The surface this antibody Fv covers is mostly helical, with leucines, a methionine and a tyrosine lying among charged and polar side chains. It belongs to the HTH CENPB-type domain of chaetoglobosin A biosynthesis cluster protein C from Chaetomium globosum. All structures and binding effects here are computed rather than measured.

Target sequence: DLPANSRKLTDLEERTIVQYILELDARAFPPRLRGVEDMANHLLRERDAPPVGKLWAHNFVKRQPQLRTR

Starting design: VH: QVQLVESGGGVVRPGRSLRLSCAASGFPFRLHAMNWVRQAPGKGLEWVAYIFPFGKIIYYRDSVKGRFTISRDDSKNTLYLQMNSLRTEDTAVYYCARRNVDTVDGLTAPIGFDVWGLGTTVTVSS VL: DIVMTQSPLSLSVTPGEPASISCRSSQSLLNRYGYNQLDWYLQKPGHSPQLLIYLASYRASGVPDRFSGSGSGTEYTLKISRVEAEDVGVYYCMQSLQIPWTFGQGTKLEIK

This is the structural model for those sequences.
């Protein structure tokens, strides 16, 4: 199972972040981990949830099968 | 129950402005990318503009860049298109459309414009 | 810009018979994950467009299985195995690989 912090977002919210990364990648502007973190925190702030931890974006990208390698 | 309803169309002279609105209901609007697509009388479909959640990514077709501004207000579940310096070639029915994504074969992939509004008519004529 | 070319532009079909519509793109629509970013839409007379097929071959929710899509790269086909009266309208292909996203010019389907 993933750590509790990596599960702060819903499945739909996580798909939204994956879409964000893919849309930027399709335009040859792959987002930096800071951009991934900023998107997650924007989603959380909109529903008054606390922000993710400092390693969250790294772990999120690592666990997404579509974002691994290449 | 998923619904998009456009408004704000009308008849205007070239050089004037109009603001279109698209009211969304039945889905979490703040999590979906939104688009404007237009159709000139008797013509085909033409994509106009795209906005990602929170305005993080915005695209326009070249012929409207600098004249049109797409925006969204997630607290009102509403998409907007501010159209300035209107030209006769902007005459069309304007649709708002949701661009959805879902899991396809274990990957996140676009599944097209799966919800469309009824359209609002913009006529630009002298 | 990617140019999308449909053929035929008009099609008259006897009810119950098959129909086939082609869409050709000026460059490959295959993305880096192996999907062809080509959608098909139907606009019935007096209505908004509706999604039929996405990623070249996947049926949208609620679309009857008599509709199928195929193709890859630069050539795509929409097939209707048995045309019904409700299938009348204009069919558009659209590419979503490269901004600006572009539609074909449309294929009008009528019943004989």
């Amino acid at each position: 199972d993933l750590p509790a912090n990596s599960r702060k977002l819903t499945d739909l919210e996580e798909r939204t972040i994956v879409q964000y990364i893919l849309e930027l990648d399709a335009r040859a502007f792959p987002p930096r981990l800071r951009g991934v973190e900023d998107m997650a925190n924007h989603l959380l702030r909109e529903r008054d949830a606390p922000p993710v931890g400092k390693l969250w974006a790294h772990n999120f990208v690592k666990r997404q099968p579509q974002l691994r390698t290449r | 129950q998923v619904q998009l309803v456009e408004s704000g169309g009308g008849v205007v002279r070239p050089g004037r402005s109009l603001r279109l609105s698209c009211a969304a209901s039945g889905f979490p609007f703040r999590l979906h990318a939104m688009n404007w697509v237009r159709q000139a009388p008797g013509k085909g479909l033409e994509w106009v503009a795209y906005i990602f959640p929170f305005g993080k990514i915005i695209y326009y077709r070249d012929s409207v860049k600098g004249r049109f501004t797409i925006s969204r207000d997630d607290s009102k579940n509403t998409l907007y298109l501010q159209m300035n310096s209107l030209r006769t070639e902007d005459t069309a029915v304007y649709y708002c459309a949701r661009r959805n994504v879902d899991t396809v074969d274990g990957l996140t992939a676009p599944i097209g414009f799966d919800v469309w509004g009824l359209g609002t008519t913009v006529t630009v004529s002298s | 810009d990617i140019v999308m070319t449909q053929s035929p532009l008009s099609l008259s079909v006897t009810p119950g018979e098959p129909a086939s519509i082609s869409c050709r793109s000026s460059q490959s629509l295959l993305n880096r994950y192996g999907y062809n970013q080509l959608d098909w839409y139907l606009q019935k007379p007096g209505h908004s467009p509706q999604l039929l097929i996405y990623l070249a071959s996947y049926r949208a929710s609620g679309v009857p299985d008599r509709f199928s899509g195929s193709g890859s790269g630069t050539e795509y086909t929409l097939k209707i195995s048995r045309v019904e009266a409700e299938d009348v309208g204009v069919y558009y292909c659209m590419q979503s690989l490269q901004i600006p996203w572009t539609f074909g010019q449309g294929t009008k389907l009528e019943i004989k």

HC and LC mark the binder's heavy and light chains, and numbering runs sequentially along each chain instead of following an antibody scheme. Each round mutates the best design so far, called the reference, and is compared with it.

## Round 1: HC V101

How would you describe the impact on binding of V to I at HC position 101?

Result: Negligible, most likely, so the starting design remains the reference. In CDR-H3, valine rests against target Q19, and the longer isoleucine also reaches R15 and T16. Touching more of this polar stretch brings no predicted benefit.

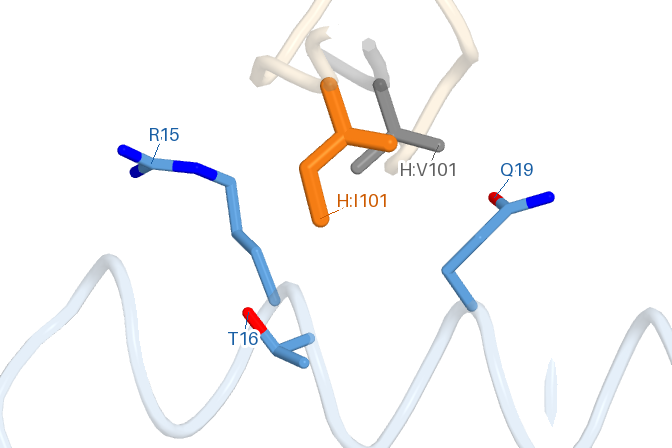
V to I at HC position 101, with the old side chain gray, the new one orange, and target R15, T16 and Q19 blue. Throughout, dashed lines are the polar contacts of just the one model drawn; the text counts only contacts that most of the models share.

## Round 2: HC P110

Is P to Y at HC position 110 affinity-enhancing, affinity-reducing or neutral?

Result: Neutral, by prediction, and the reference stands. This CDR-H3 proline has no steady target contact, whereas tyrosine lies against target Q19. Meanwhile, HC F52 loses target T16 and M39, which may offset the gain.

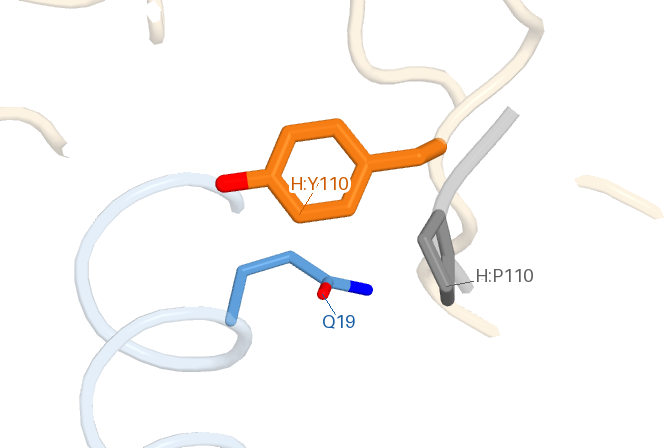
P to Y at HC position 110, beside target Q19.

## Round 3: HC F54

Suppose F to S at HC position 54 is introduced. What happens to binding?

Result: Probably little change at all, and phenylalanine stays. Its ring extends from CDR-H2 over target M39, H42, L43 and E46. Serine gives up M39 and L43 but hydrogen-bonds to H42 and E46, apparently an even trade of nonpolar for polar contact.

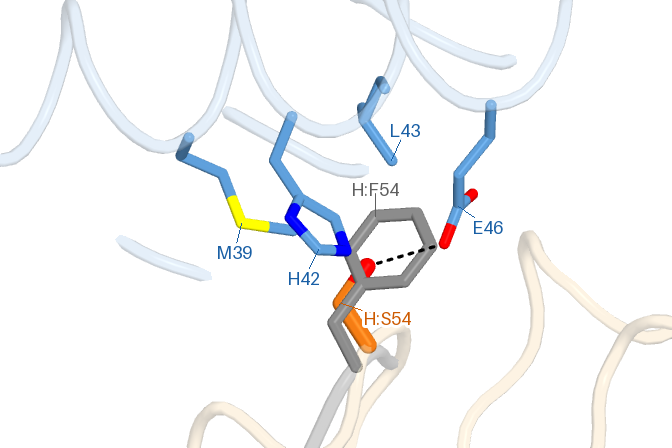
F to S at HC position 54, with target M39, H42, L43 and E46.

## Round 4: HC F54

What is the impact of F to Q at HC position 54?

Result: Most likely negligible, leaving the reference unchanged. Glutamine, like serine, leaves target M39 and L43 and hydrogen-bonds to H42 and E46. This mixed patch seems to accept either an aromatic ring or a polar partner.

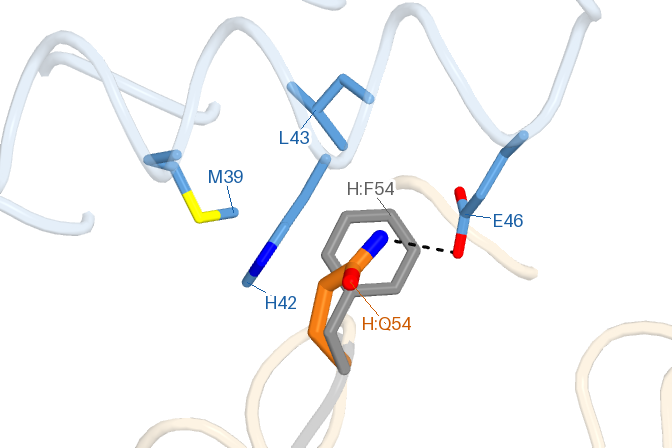
F to Q at HC position 54, with target M39, H42, L43 and E46.

## Round 5: HC R30, H32, V101 and P110

How would you classify a variant combining four HC mutations: R to Y at position 30, H to F at position 32, V to I at position 101 and P to Y at position 110?

Result: Slightly affinity-enhancing, by prediction, and all four enter the reference. In CDR-H1, HC R30 forms a salt bridge with target E13 but sits near the positive target R47. Tyrosine removes that like-charge pairing, hydrogen-bonds to target E13 and lies against L43 and E46. HC F32 settles onto target L12, which histidine only grazes.

In CDR-H3, HC I101 meets target L12, R15 and T16 in place of Q19, which HC Y110 just brushes. Less repulsion and more nonpolar contact could explain the gain, but this round cannot credit any single mutation.

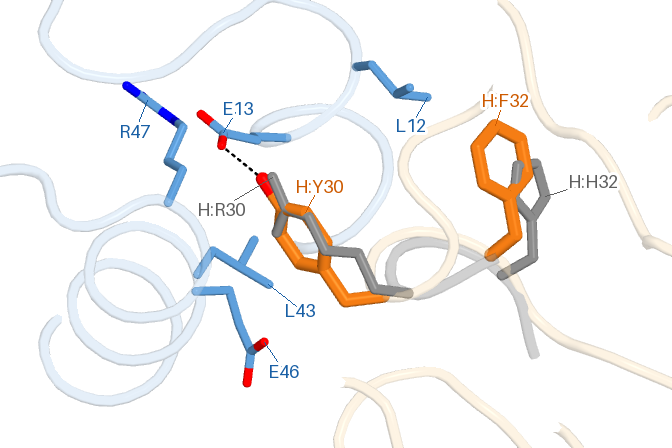
R to Y at HC position 30 and H to F at HC position 32, with target L12, E13, L43, E46 and R47.

## Round 6: HC I101

Suppose I to V at HC position 101 restores the original residue. What happens to binding?

Result: Probably very little, so the reference keeps isoleucine. Valine holds on to target R15 and exchanges L12 and T16 for Q19. As in round 1, the two branched side chains appear interchangeable.

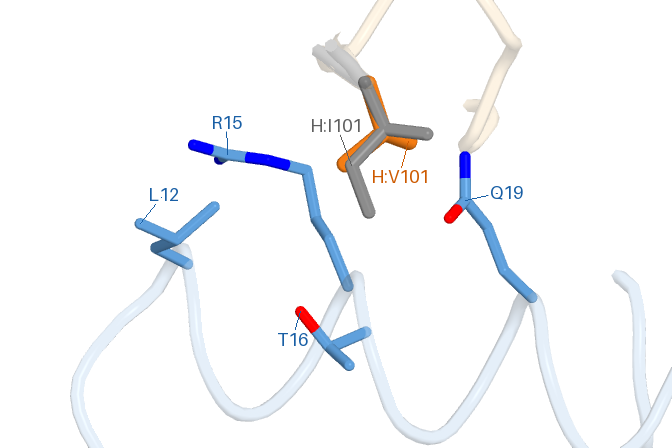
I to V at HC position 101, with target L12, R15, T16 and Q19.

## Round 7: HC I57

How would you describe the impact of I to D at HC position 57?

Result: Negative, most likely, and the mutation is dropped. In the reference, this CDR-H2 isoleucine lies across target Y20, E23, L24 and R27. Aspartate rests only on Y20 and brings a negative charge near E23. Lost hydrophobic contact and repulsion plausibly both contribute.

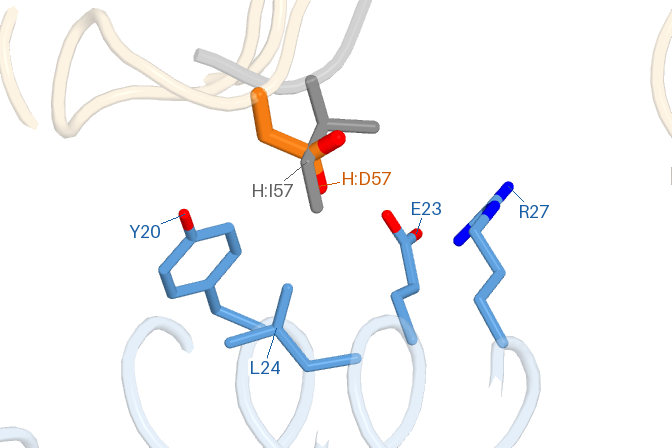
I to D at HC position 57, with target Y20, E23, L24 and R27.

## Round 8: HC I57

Does I to Y at HC position 57 enhance affinity, reduce it or leave it alone?

Result: It is predicted to reduce affinity, so isoleucine stays. Tyrosine still touches target Y20, E23 and R27, and adds hydrogen bonds to R27 and the E23 backbone. Like aspartate, however, it loses target L24, suggesting that the aliphatic fit matters more here than extra hydrogen bonds.

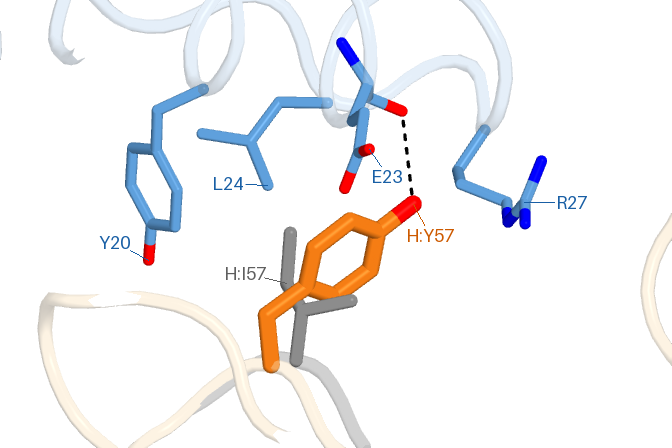
I to Y at HC position 57, with target Y20, E23, L24 and R27.

## Round 9: LC Y35

If the binder carries Y to F at LC position 35, what happens to its binding?

Result: It likely improves, and this variant becomes the reference. The mutation removes a hydroxyl from CDR-L1, where neither residue makes steady target contact. Nearby LC Y33 gains contact with target L22, so the effect may be indirect, but the contacts do not settle the cause.

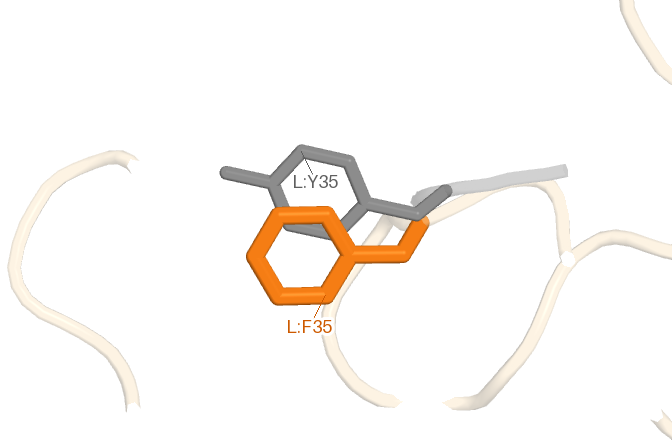
Y to F at LC position 35, with no target residue close enough to be drawn.

## Round 10: LC R32

What impact does R to K at LC position 32 have on binding?

Result: A negligible one, most likely, and arginine is retained. This CDR-L1 arginine forms a salt bridge with target D25, while lysine keeps the charge but finds no steady partner. The bridge therefore seems to contribute little.

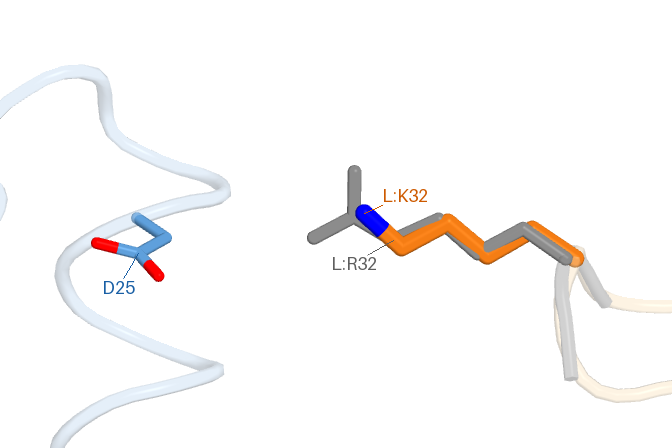
R to K at LC position 32, with target D25.

## Round 11: HC F52

Would you class F to R at HC position 52 as affinity-enhancing, affinity-reducing or neutral?

Result: Strongly affinity-reducing, by prediction, so the reference holds. Both side chains reach from CDR-H2 to target Y20 and E23, and arginine adds a salt bridge to E23. However, HC I57 and Y59 lose their contacts with that glutamate. A likely reading is that the bridge cannot repay the cost of replacing an aromatic ring with a charge and disturbing its neighbours.

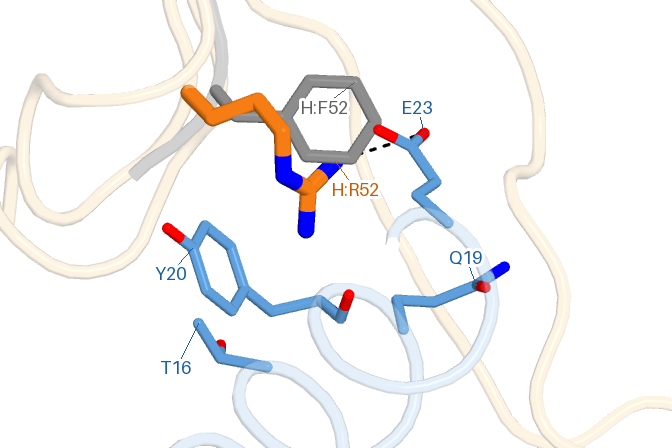
F to R at HC position 52, with target T16, Q19, Y20 and E23.

## Round 12: HC Y110

Suppose Y to P at HC position 110 brings back the starting residue. How does binding respond?

Result: It probably weakens, and tyrosine stays. In this reference the ring rests on target Q19, which proline hardly reaches, and with proline HC I57 and Y59 also lose target E23. Since tyrosine is neutral in round 2, its value appears to depend on the other mutations present.

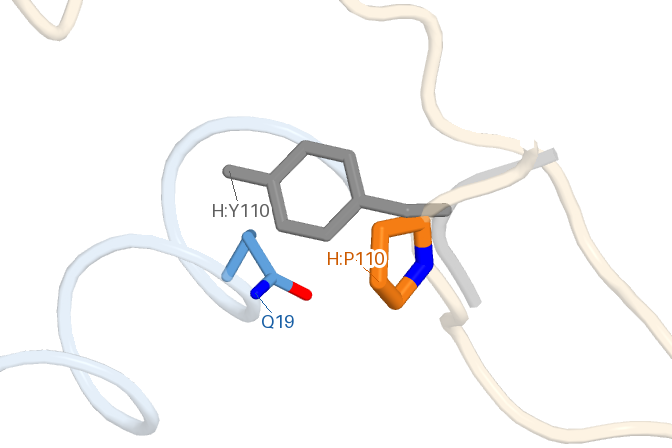
Y to P at HC position 110, beside target Q19.

## Round 13: HC T103

How would you describe the impact of T to W at HC position 103?

Result: Negative, most likely, so threonine remains. It only skims target R15 from CDR-H3, whereas tryptophan lies against that residue. HC T108 meanwhile stops packing against target V18 and Q19, though it gains a hydrogen bond to Q19. The bulky ring may shift the loop into a poorer fit.

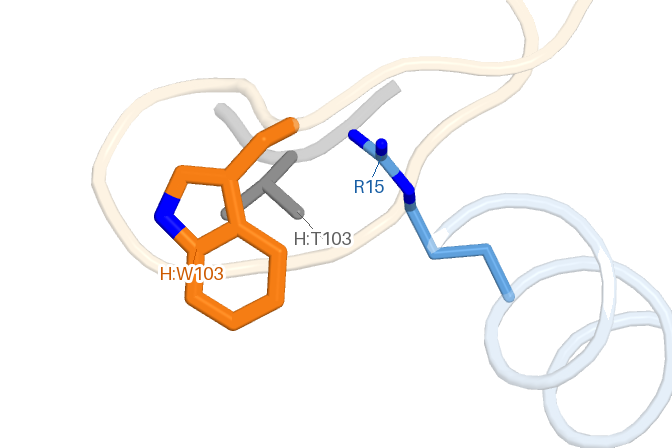
T to W at HC position 103, beside target R15.

## Round 14: HC Y59

Is Y to Q at HC position 59 affinity-enhancing, affinity-reducing or neutral?

Result: Slightly affinity-enhancing, as computed, and the variant becomes the reference. The CDR-H2 tyrosine touches and hydrogen-bonds to target E23, while glutamine merely grazes target R27. Elsewhere, HC Y50 gains a hydrogen bond to target R27, and LC R32 comes near the like-charged target R70. These mixed changes do not clearly explain the gain.

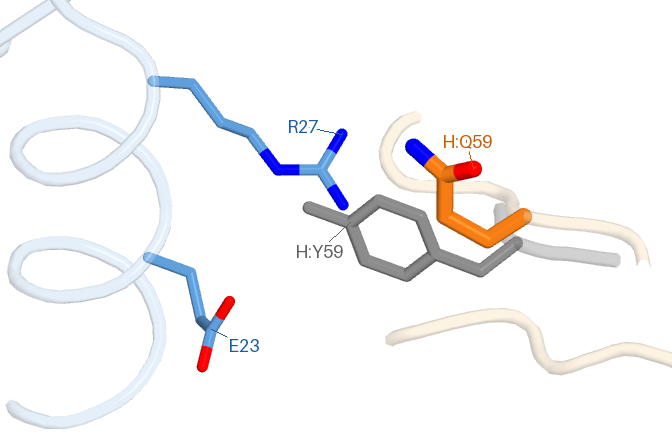
Y to Q at HC position 59, with target E23 and R27.

## Round 15: HC I57

Suppose I to K at HC position 57 is introduced. What happens to binding?

Result: It probably weakens greatly, and the reference is kept. Isoleucine's packing against target Y20, E23 and L24 gives way to a hydrogen bond with the E23 backbone, and lysine forms no salt bridge. All three replacements at this position lose target L24, which supports a need for hydrophobic fit.

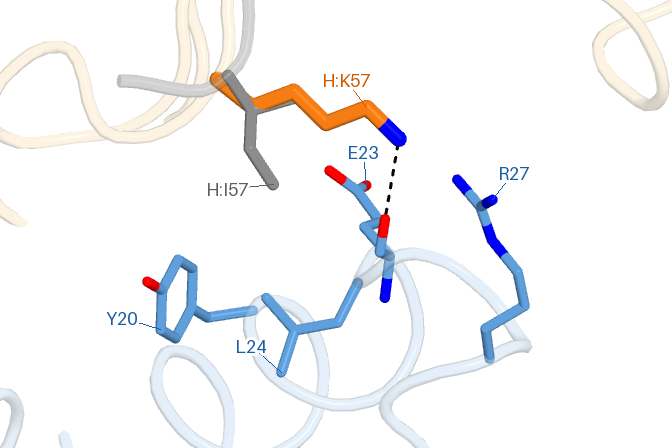
I to K at HC position 57, with target Y20, E23, L24 and R27.

## Which design comes out best?

The round 14 design is the best overall, with far better predicted binding than the start and moderate confidence in its modelled interface. It carries HC Y30, F32, Q59, I101 and Y110, along with LC F35.

Final design: VH: QVQLVESGGGVVRPGRSLRLSCAASGFPFYLFAMNWVRQAPGKGLEWVAYIFPFGKIIQYRDSVKGRFTISRDDSKNTLYLQMNSLRTEDTAVYYCARRNIDTVDGLTAYIGFDVWGLGTTVTVSS VL: DIVMTQSPLSLSVTPGEPASISCRSSQSLLNRYGFNQLDWYLQKPGHSPQLLIYLASYRASGVPDRFSGSGSGTEYTLKISRVEAEDVGVYYCMQSLQIPWTFGQGTKLEIK

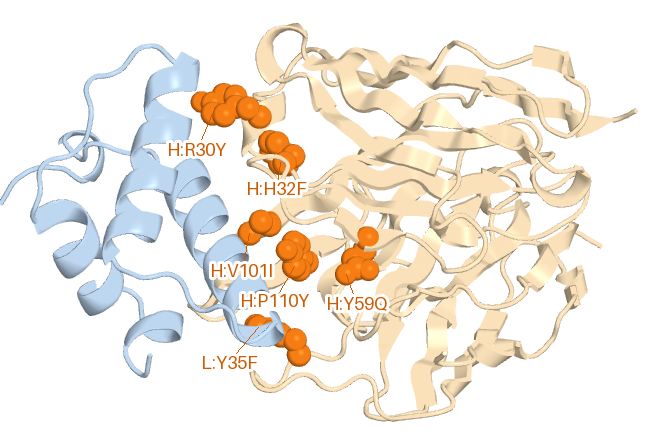
The whole final complex, with the target pale blue, the binder pale orange and the side chains that differ from the start as orange spheres.

## What does this target want from a binder?

The predictions most clearly favor uncharged, hydrophobic CDR-H2 side chains over target Y20, E23 and L24: phenylalanine at HC 52 and isoleucine at HC 57. In CDR-H1, they favor HC Y30 and F32 around L31, covering target L12, E13, T16 and L43, although those two mutations are tested only within a group. HC L107, HC T108 and LC Y33 extend the modelled interface to target Q66, but are never varied.

In the later designs, the predictions prefer tyrosine at HC 110 against target Q19, phenylalanine at LC 35 and, slightly, glutamine at HC 59. They tolerate phenylalanine, serine or glutamine at HC 54, valine or isoleucine at HC 101, and arginine or lysine at LC 32.

They disfavor arginine at HC 52, either charge or tyrosine at HC 57, and tryptophan at HC 103. Around target E23, keeping the hydrophobic fit of HC F52 and I57 is predicted to be worth more than giving either position a new hydrogen bond or salt bridge.